A binder for this periplasmic protein from Caballeronia faces a mixed chemical problem: the site's helices and loops intersperse oily side chains, which favor burial, with charged ones, which need water or a polar partner.

Target: MFSKTSRYVAAAFIGLSVGMGSAFAQSVPPMTAVMQQIQRVDLKQIHDQLNLAPNQEVQWQAALDAMRESHAAERMNADVMQQQTAAMLDKPILDLSALHAAHEKAVQQDAGLPEKSAKAWLTFYHGLNDAQKTIVSNALRPELAKIAQHAARPIDPRTGL

Starting 77-residue minibinder: SILRYHIIQYVFDVLDNTDDPEEIEAALRAAARAVKMLEKALANGGDEDEKEEVLLYLVRLNPELTWFYLFYDFDDD

Predicted starting complex, target first:
């Protein structure tokens, strides 16, 4: 039976494992340019295809800015948490309160940014005509189908699969 | 990376929203699985199928990440 303190201890172990895994770098030159994956949704290609009117372009830029602001905040919070986790690696007693406080701070700092991003993209989308909406829908449909197919698999509570 | 951040956030969110030990144990196993999948994707030199599997798994755990999945570039950090 896990107490609340025991639960945060377990979460800290997972956080340390994730942080420790990020510290390693290979010196062998990677073939990353050959193995570079294509972004799920190619924003440049979609933008080029849409031929946006000036008012639509304003909404596109606002949505892109909101999305980038949200991602930048998440990256900064991830870097802070990684630094705090790495600082604890050699200590015999882990500062689990500090790790939990970093999580709470990240949640507070991110508050509203993902929702602002989603609302800005929806405002942009609703400003499009039917032909433009069809272009966006065709770009998103295959990726949304992958999500739906994957979500149809039940998660086994004993394995997390 | 940003994916590790989302794994940690998932676990703390579950811990903050339930006292059911079966749900907590499932969340810890799901997080451990996500860590293993991420390590495998990074170790294999960016196998696109393994990277996609990690992202889809994270969206399955937290559907609010749907917008993140749609625009995330795995190698963009």
């Amino acid at each position: 039976m896990f107490s609340k303190t025991s639960r945060y201890v377990a979460a800290a172990f997972i956080g340390l494992s994730v942080g420790m895994g990020s510290a390693f770098a290979q010196s062998v030159p990677p073939m990353t340019a050959v193995m570079q994956q294509i972004q799920r949704v190619d924003l440049k290609q979609i933008h080029d295809q849409l031929n946006l009117a000036p008012n639509q372009e304003v909404q596109w830029q606002a949505a892109l800015d909101a999305m980038r602001e949200s991602h930048a905040a998440e990256r900064m919070n991830a870097d802070v948490m990684q630094q705090q986790t790495a600082a604890m690696l050699d200590k015999p007693i882990l500062d689990l309160s500090a790790l939990h406080a970093a999580h709470e701070k990240a949640v507070q700092q991110d508050a509203g940014l993902p929702e602002k991003s989603a609302k800005a993209w929806l405002t942009f989308y609703h400003g499009l005509n039917d032909a433009q909406k069809t272009i966006v829908s065709n770009a998103l449909r295959p990726e949304l189908a992958k999500i739906a197919q994957h979500a149809a698999r039940p998660i086994d509570p004993r394995t997390g699969l | 990376s940003i994916l590790r951040y989302h794994i940690i956030q998932y676990v703390f969110d579950v811990l903050d929203n339930t006292d059911d030990p079966e749900e907590i144990e499932a969340a810890l196993r799901a997080a451990a699985r996500a860590v293993k999948m991420l390590e495998k994707a990074l170790a294999n030199g960016g196998d696109e199928d393994e990277k996609e599997e990690v992202l889809l798994y994270l969206v399955r755990l937290n559907p609010e990440l749907t917008w993140f999945y749609l625009f995330y570039d795995f190698d963009d950090d």

All structures and binding outcomes here are computed estimates, not measurements. Every swap is in the binder, and each round starts from the baseline, the best design so far.

## Round 1

Problem: What does Arg4→Lys + Phe12→Leu + Ile24→Arg + Tyr72→Pro do?

Solution: It is predicted to diminish binding, with no reliable placement on the target. Binder Phe12 had rested against target Tyr8, Ala11, His100 and His103, and position 24 gains a positive charge where it met target Arg7. Either change could hurt.

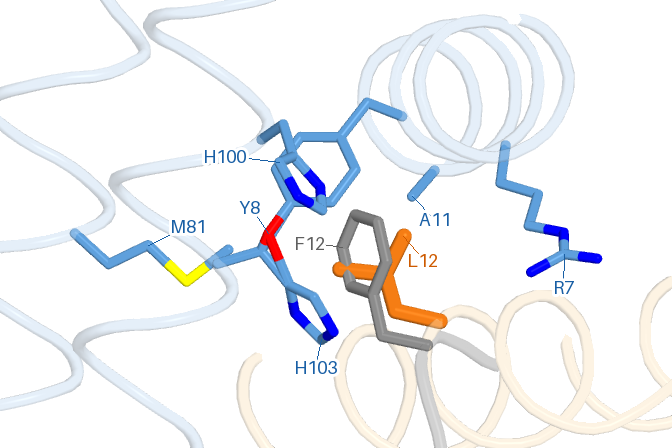
Phe12→Leu near target Tyr8, Ala11 and His103, with the old side chain gray, the new orange and target residues blue. Throughout, dashed lines are the polar contacts of just the one model drawn; the text follows the consensus of the predictions, so the two can differ.

## Round 2

Problem: How does Phe12→Met + Ile24→Tyr + Ala26→Arg + Phe71→Ala fare?

Solution: The variant is predicted to bind more weakly, and its position is uncertain. Alanine cannot fill the space binder Phe71 occupied among target Val41, Leu43, Met67 and Trp121, though the other swaps may contribute.

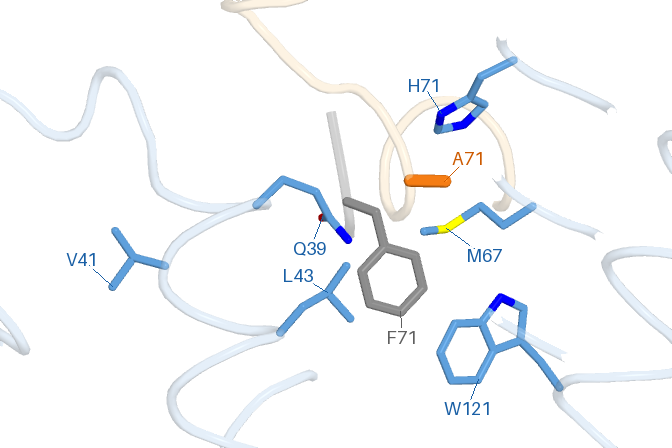
Phe71→Ala with target Val41, Leu43, Met67 and Trp121.

## Round 3

Problem: What follows from Ile2→Val + Tyr57→Lys + Tyr69→His + Phe71→Trp?

Solution: Predicted binding falls sharply, and no trustworthy pose emerges. Tryptophan may overfill binder Phe71's pocket, while histidine may not reach target Glu143, which binder Tyr69 hydrogen-bonded.

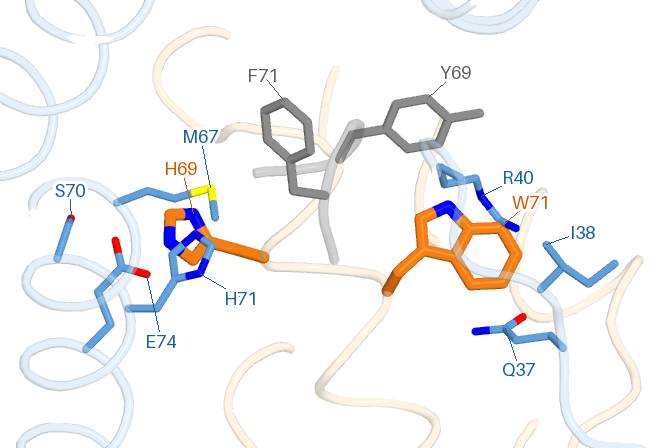
Phe71→Trp + Tyr69→His, overlaid on the baseline pose, near target Arg40, Met67 and His71.

## Round 4

Problem: Does Ile2→Asn + Gln9→Trp + Phe12→Ser help?

Solution: It is predicted to diminish binding, and docking becomes uncertain. On binder helix 1, serine removes the Phe12 ring and tryptophan adds bulk beside target His103 and Val107; their effects cannot be separated.

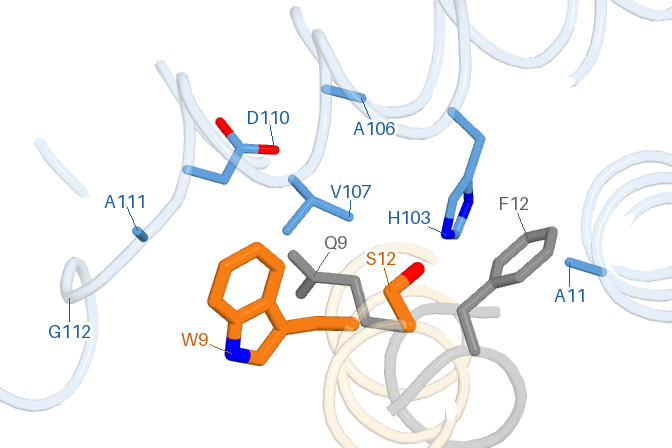
Phe12→Ser + Gln9→Trp near target Ala11, His103 and Val107.

## Round 5

Problem: What about Phe12→Glu alone?

Solution: Weaker binding is predicted, without a dependable pose. This isolates binder position 12. Leucine, methionine and serine also appear in losing variants, suggesting that the patch around target Tyr8 and His103 prefers a broad aromatic ring.

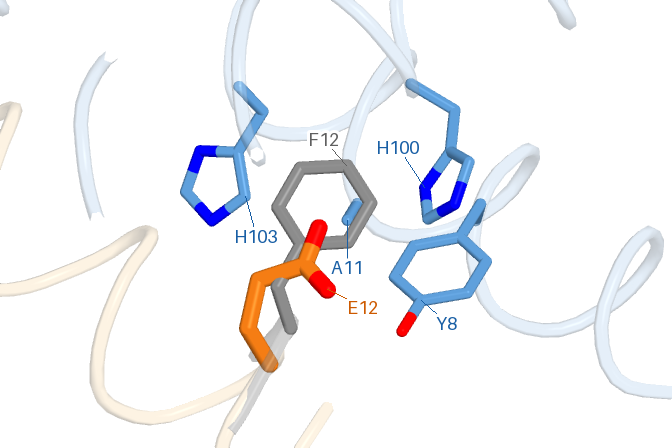
Phe12→Glu with target Tyr8, Ala11, His100 and His103.

## Round 6

Problem: What does Thr66→Ile do in helix 4?

Solution: It is predicted to boost binding and joins the baseline. Threonine only grazed target Leu144 and Ile147, whereas isoleucine settles against Ile147. Trading a hydroxyl for hydrocarbon probably suits this oily surface.

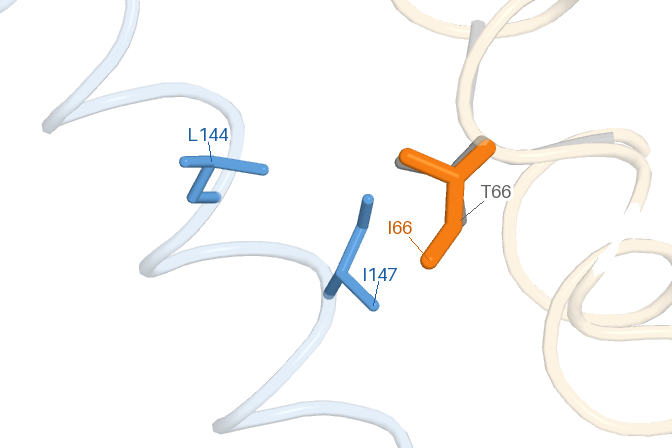
Thr66→Ile beside target Leu144 and Ile147.

## Round 7

Problem: How does Ala30→Arg + Arg33→Lys + Ala43→Glu compare?

Solution: Predicted binding is essentially unchanged, so the baseline stays. Binder Arg30 reaches the backbone of target Thr159, and binder Lys33 forms a salt bridge with target Asp156; binder Glu43 finds no lasting partner. The new bonds may merely repay the cost of displacing water.

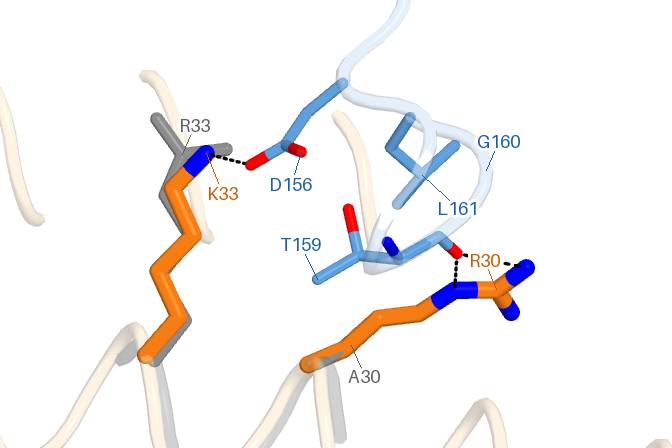
Arg33→Lys + Ala30→Arg near target Asp156, Thr159 and Leu161.

## Round 8

Problem: What happens with Ala30→Arg + Arg33→Lys + Val35→Leu?

Solution: This design is predicted to bind more tightly, and all three swaps carry forward. The same polar contacts form, and binder Leu35 spans target Ile14 and Val18, where valine touched only Ile14. Comparison with round 7 points to leucine's longer reach, although omitting Ala43→Glu could also matter.

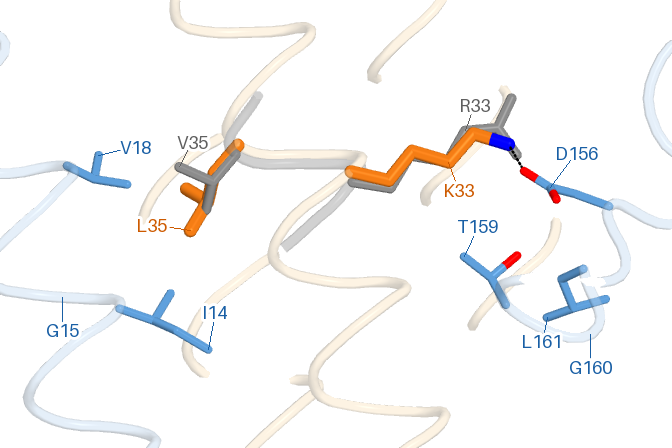
Val35→Leu + Arg33→Lys with target Ile14, Val18 and Asp156.

## Round 9

Problem: Does Leu55→Val in helix 3 matter?

Solution: It is predicted to diminish binding. Neither side chain steadily touches the target, yet contacts with target Val18, Ile38 and Leu161 disappear elsewhere. Leucine may support the binder's own fold.

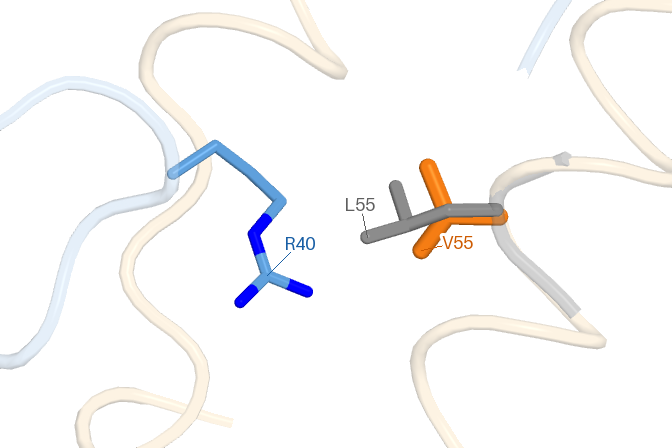
Leu55→Val with target Arg40.

## Round 10

Problem: What results from Phe12→Leu + Trp67→Tyr + Tyr69→Phe?

Solution: The variant is predicted to bind much more weakly and cannot be placed reliably. Each swap removes something: binder Phe12's ring, some of the bulk facing target Ala118, Trp121 and Leu122, and the hydroxyl that bonded target Glu143. Their shares are unknown.

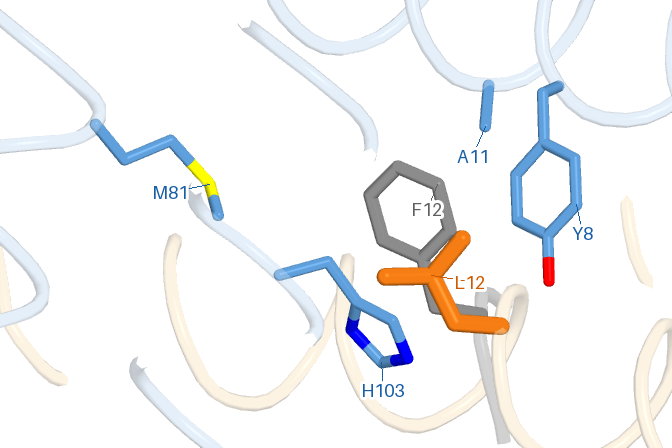
Phe12→Leu, overlaid on the baseline pose, near target Tyr8, Ala11 and His103.

## Round 11

Problem: How does Tyr5→Trp + Val11→Ile + Arg60→Gln perform?

Solution: It is predicted to diminish binding greatly. Binder Trp5 touches more residues but lacks tyrosine's hydrogen bond to target Asp110. Binder Ile11 loses target Ala11, and binder Gln60 loses target Leu161. The pose shifts, suggesting that added bulk can disturb the fit.

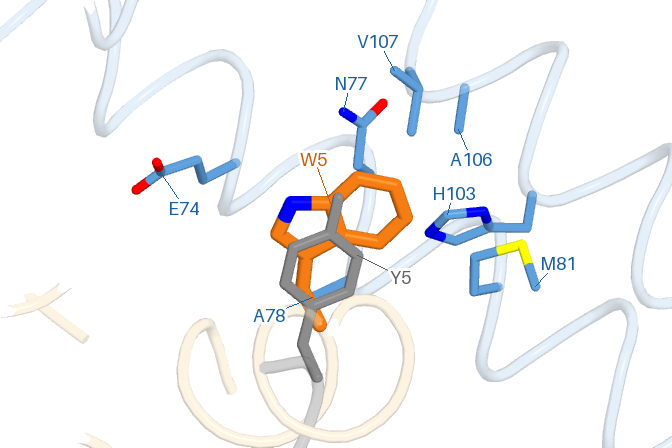
Tyr5→Trp among target Glu74, Asn77, Ala78 and Met81.

## Round 12

Problem: What does Arg4→Tyr + Asp19→Glu + Arg30→Val + Trp67→Leu do?

Solution: Far weaker binding is predicted, with no credible pose. Leucine offers target Trp121 and Leu122 less surface than tryptophan did, and valine cannot make binder Arg30's side-chain hydrogen bond. No single culprit is established.

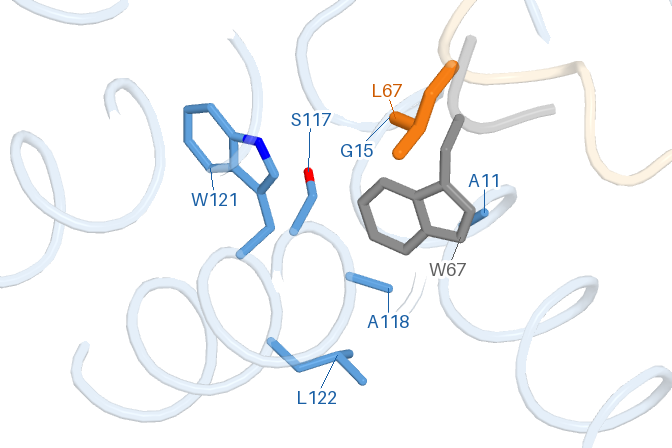
Trp67→Leu near target Ala118, Trp121 and Leu122.

## Round 13

Problem: What comes of Ile8→Leu + Ala43→Glu + Lys51→Tyr + Asp75→Ser?

Solution: Together they are predicted to boost binding and enter the baseline. Binder Leu8 trades contact with target Gly15 for a light touch on Ala11 and Met81, while binder Tyr51 and Ser75 brush target Met35. Binder Phe71 also gains target Leu140, but these modest changes do not clearly explain the improvement.

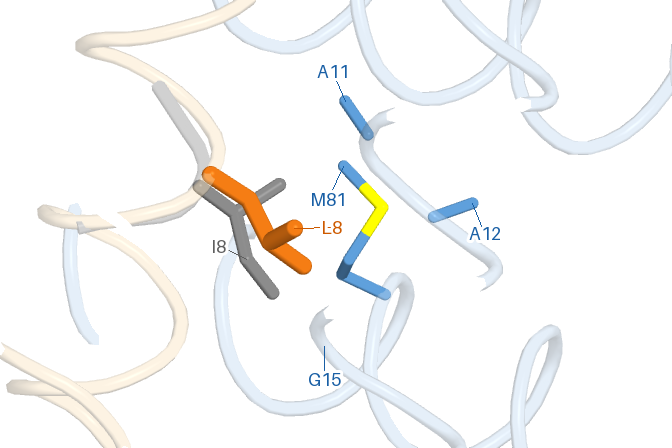
Ile8→Leu near target Ala11, Gly15 and Met81.

## Round 14

Problem: How does Leu8→Phe + Arg30→Ala + Lys33→Arg + Tyr51→Leu fare?

Solution: It is predicted to bind far more weakly. Binder Phe8 lies against target Gly15 and Met81, but the bonds to target Asp156, Arg158 and Thr159 vanish. A looser hold on that loop may contribute.

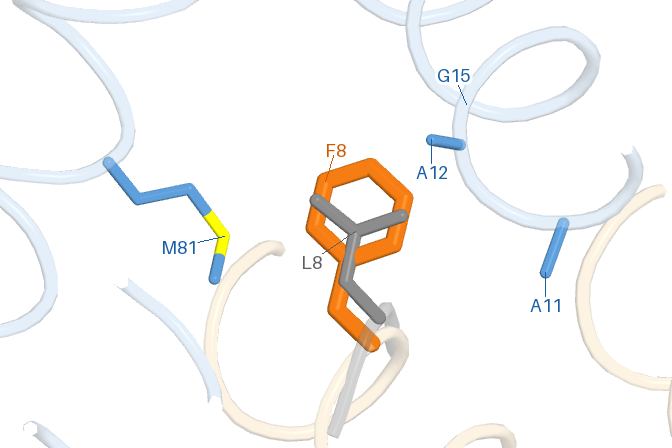
Leu8→Phe near target Ala11, Gly15 and Met81.

## Round 15

Problem: What about Ile24→Asp + Arg30→Ala + Phe74→Met?

Solution: The combination is predicted to diminish binding. Binder Asp24 pairs with target Lys4 and Arg7, but binder Asp19 loses its own bridge to Arg7. Binder Ala30 and Met74 give up backbone hydrogen bonds to target Thr159 and Ile38, respectively, so losses plausibly outweigh gains.

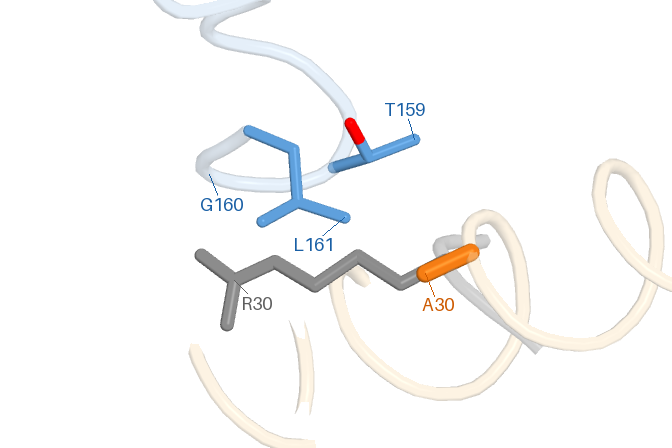
Arg30→Ala beside target Thr159, Gly160 and Leu161.

## Round 16

Problem: What follows from Ile2→Pro + Leu42→Phe + Leu70→Ile + Asp76→Glu?

Solution: A large drop in binding is predicted. Binder Ile70 keeps target Leu144 but loses Glu143 and the backbone pairing with Val41, perhaps because it branches nearer the backbone. Binder Pro2 also loses target Glu74, so the cause remains open.

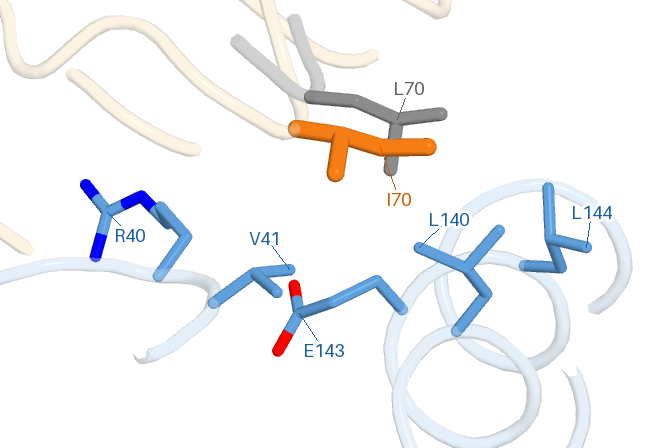
Leu70→Ile with target Val41, Glu143 and Leu144.

## Round 17

Problem: What does Arg30→Asp do alone?

Solution: The design is predicted to bind more weakly. Contacts with target Thr159 and Leu161 disappear, as does binder Lys33's bridge to target Asp156. Aspartate is probably too short, and its charge may repel Asp156.

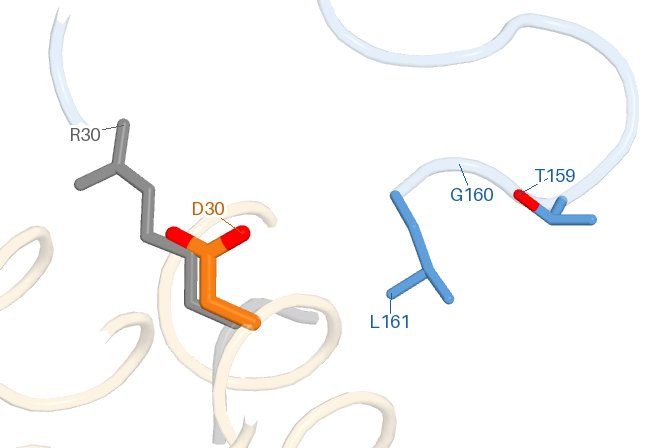
Arg30→Asp beside target Thr159, Gly160 and Leu161.

## What the target wants

The best design comes from round 13, retains the swaps of rounds 6 and 8, and is predicted to bind far more tightly than the start.

Final sequence: SILRYHILQYVFDVLDNTDDPEEIEAALRRAAKALKMLEKALENGGDEDEYEEVLLYLVRLNPELIWFYLFYDFSDD

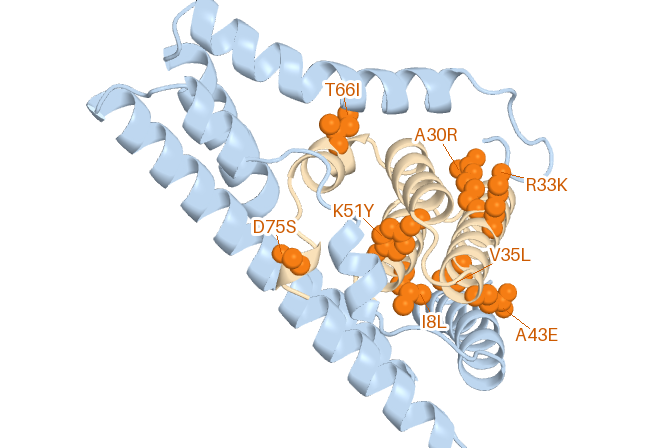
The final complex, with the target pale blue, the binder pale orange and changed side chains as orange spheres.

The predictions favor hydrophobic side chains of matching shape: binder Phe12 against target Tyr8 and His103, binder Ile66 against target Ile147, and probably binder Leu35 across target Ile14 and Val18. Binder Leu55 appears to give indirect support. On evidence from combined swaps only, they also favor keeping binder Trp67, Leu70 and Phe71 on the oily surface around target Val41, Trp121 and Leu144.

Among polar contacts, they lean toward binder Tyr5 and Tyr69 hydrogen-bonding target Asp110 and Glu143, and long, positive binder Arg30 and Lys33 meeting the target's Asp156–Leu161 loop. Avoid acidic residues at binder positions 12 and 30, be wary of resizing the aromatic anchors, and do not assume that an extra contact improves predicted binding.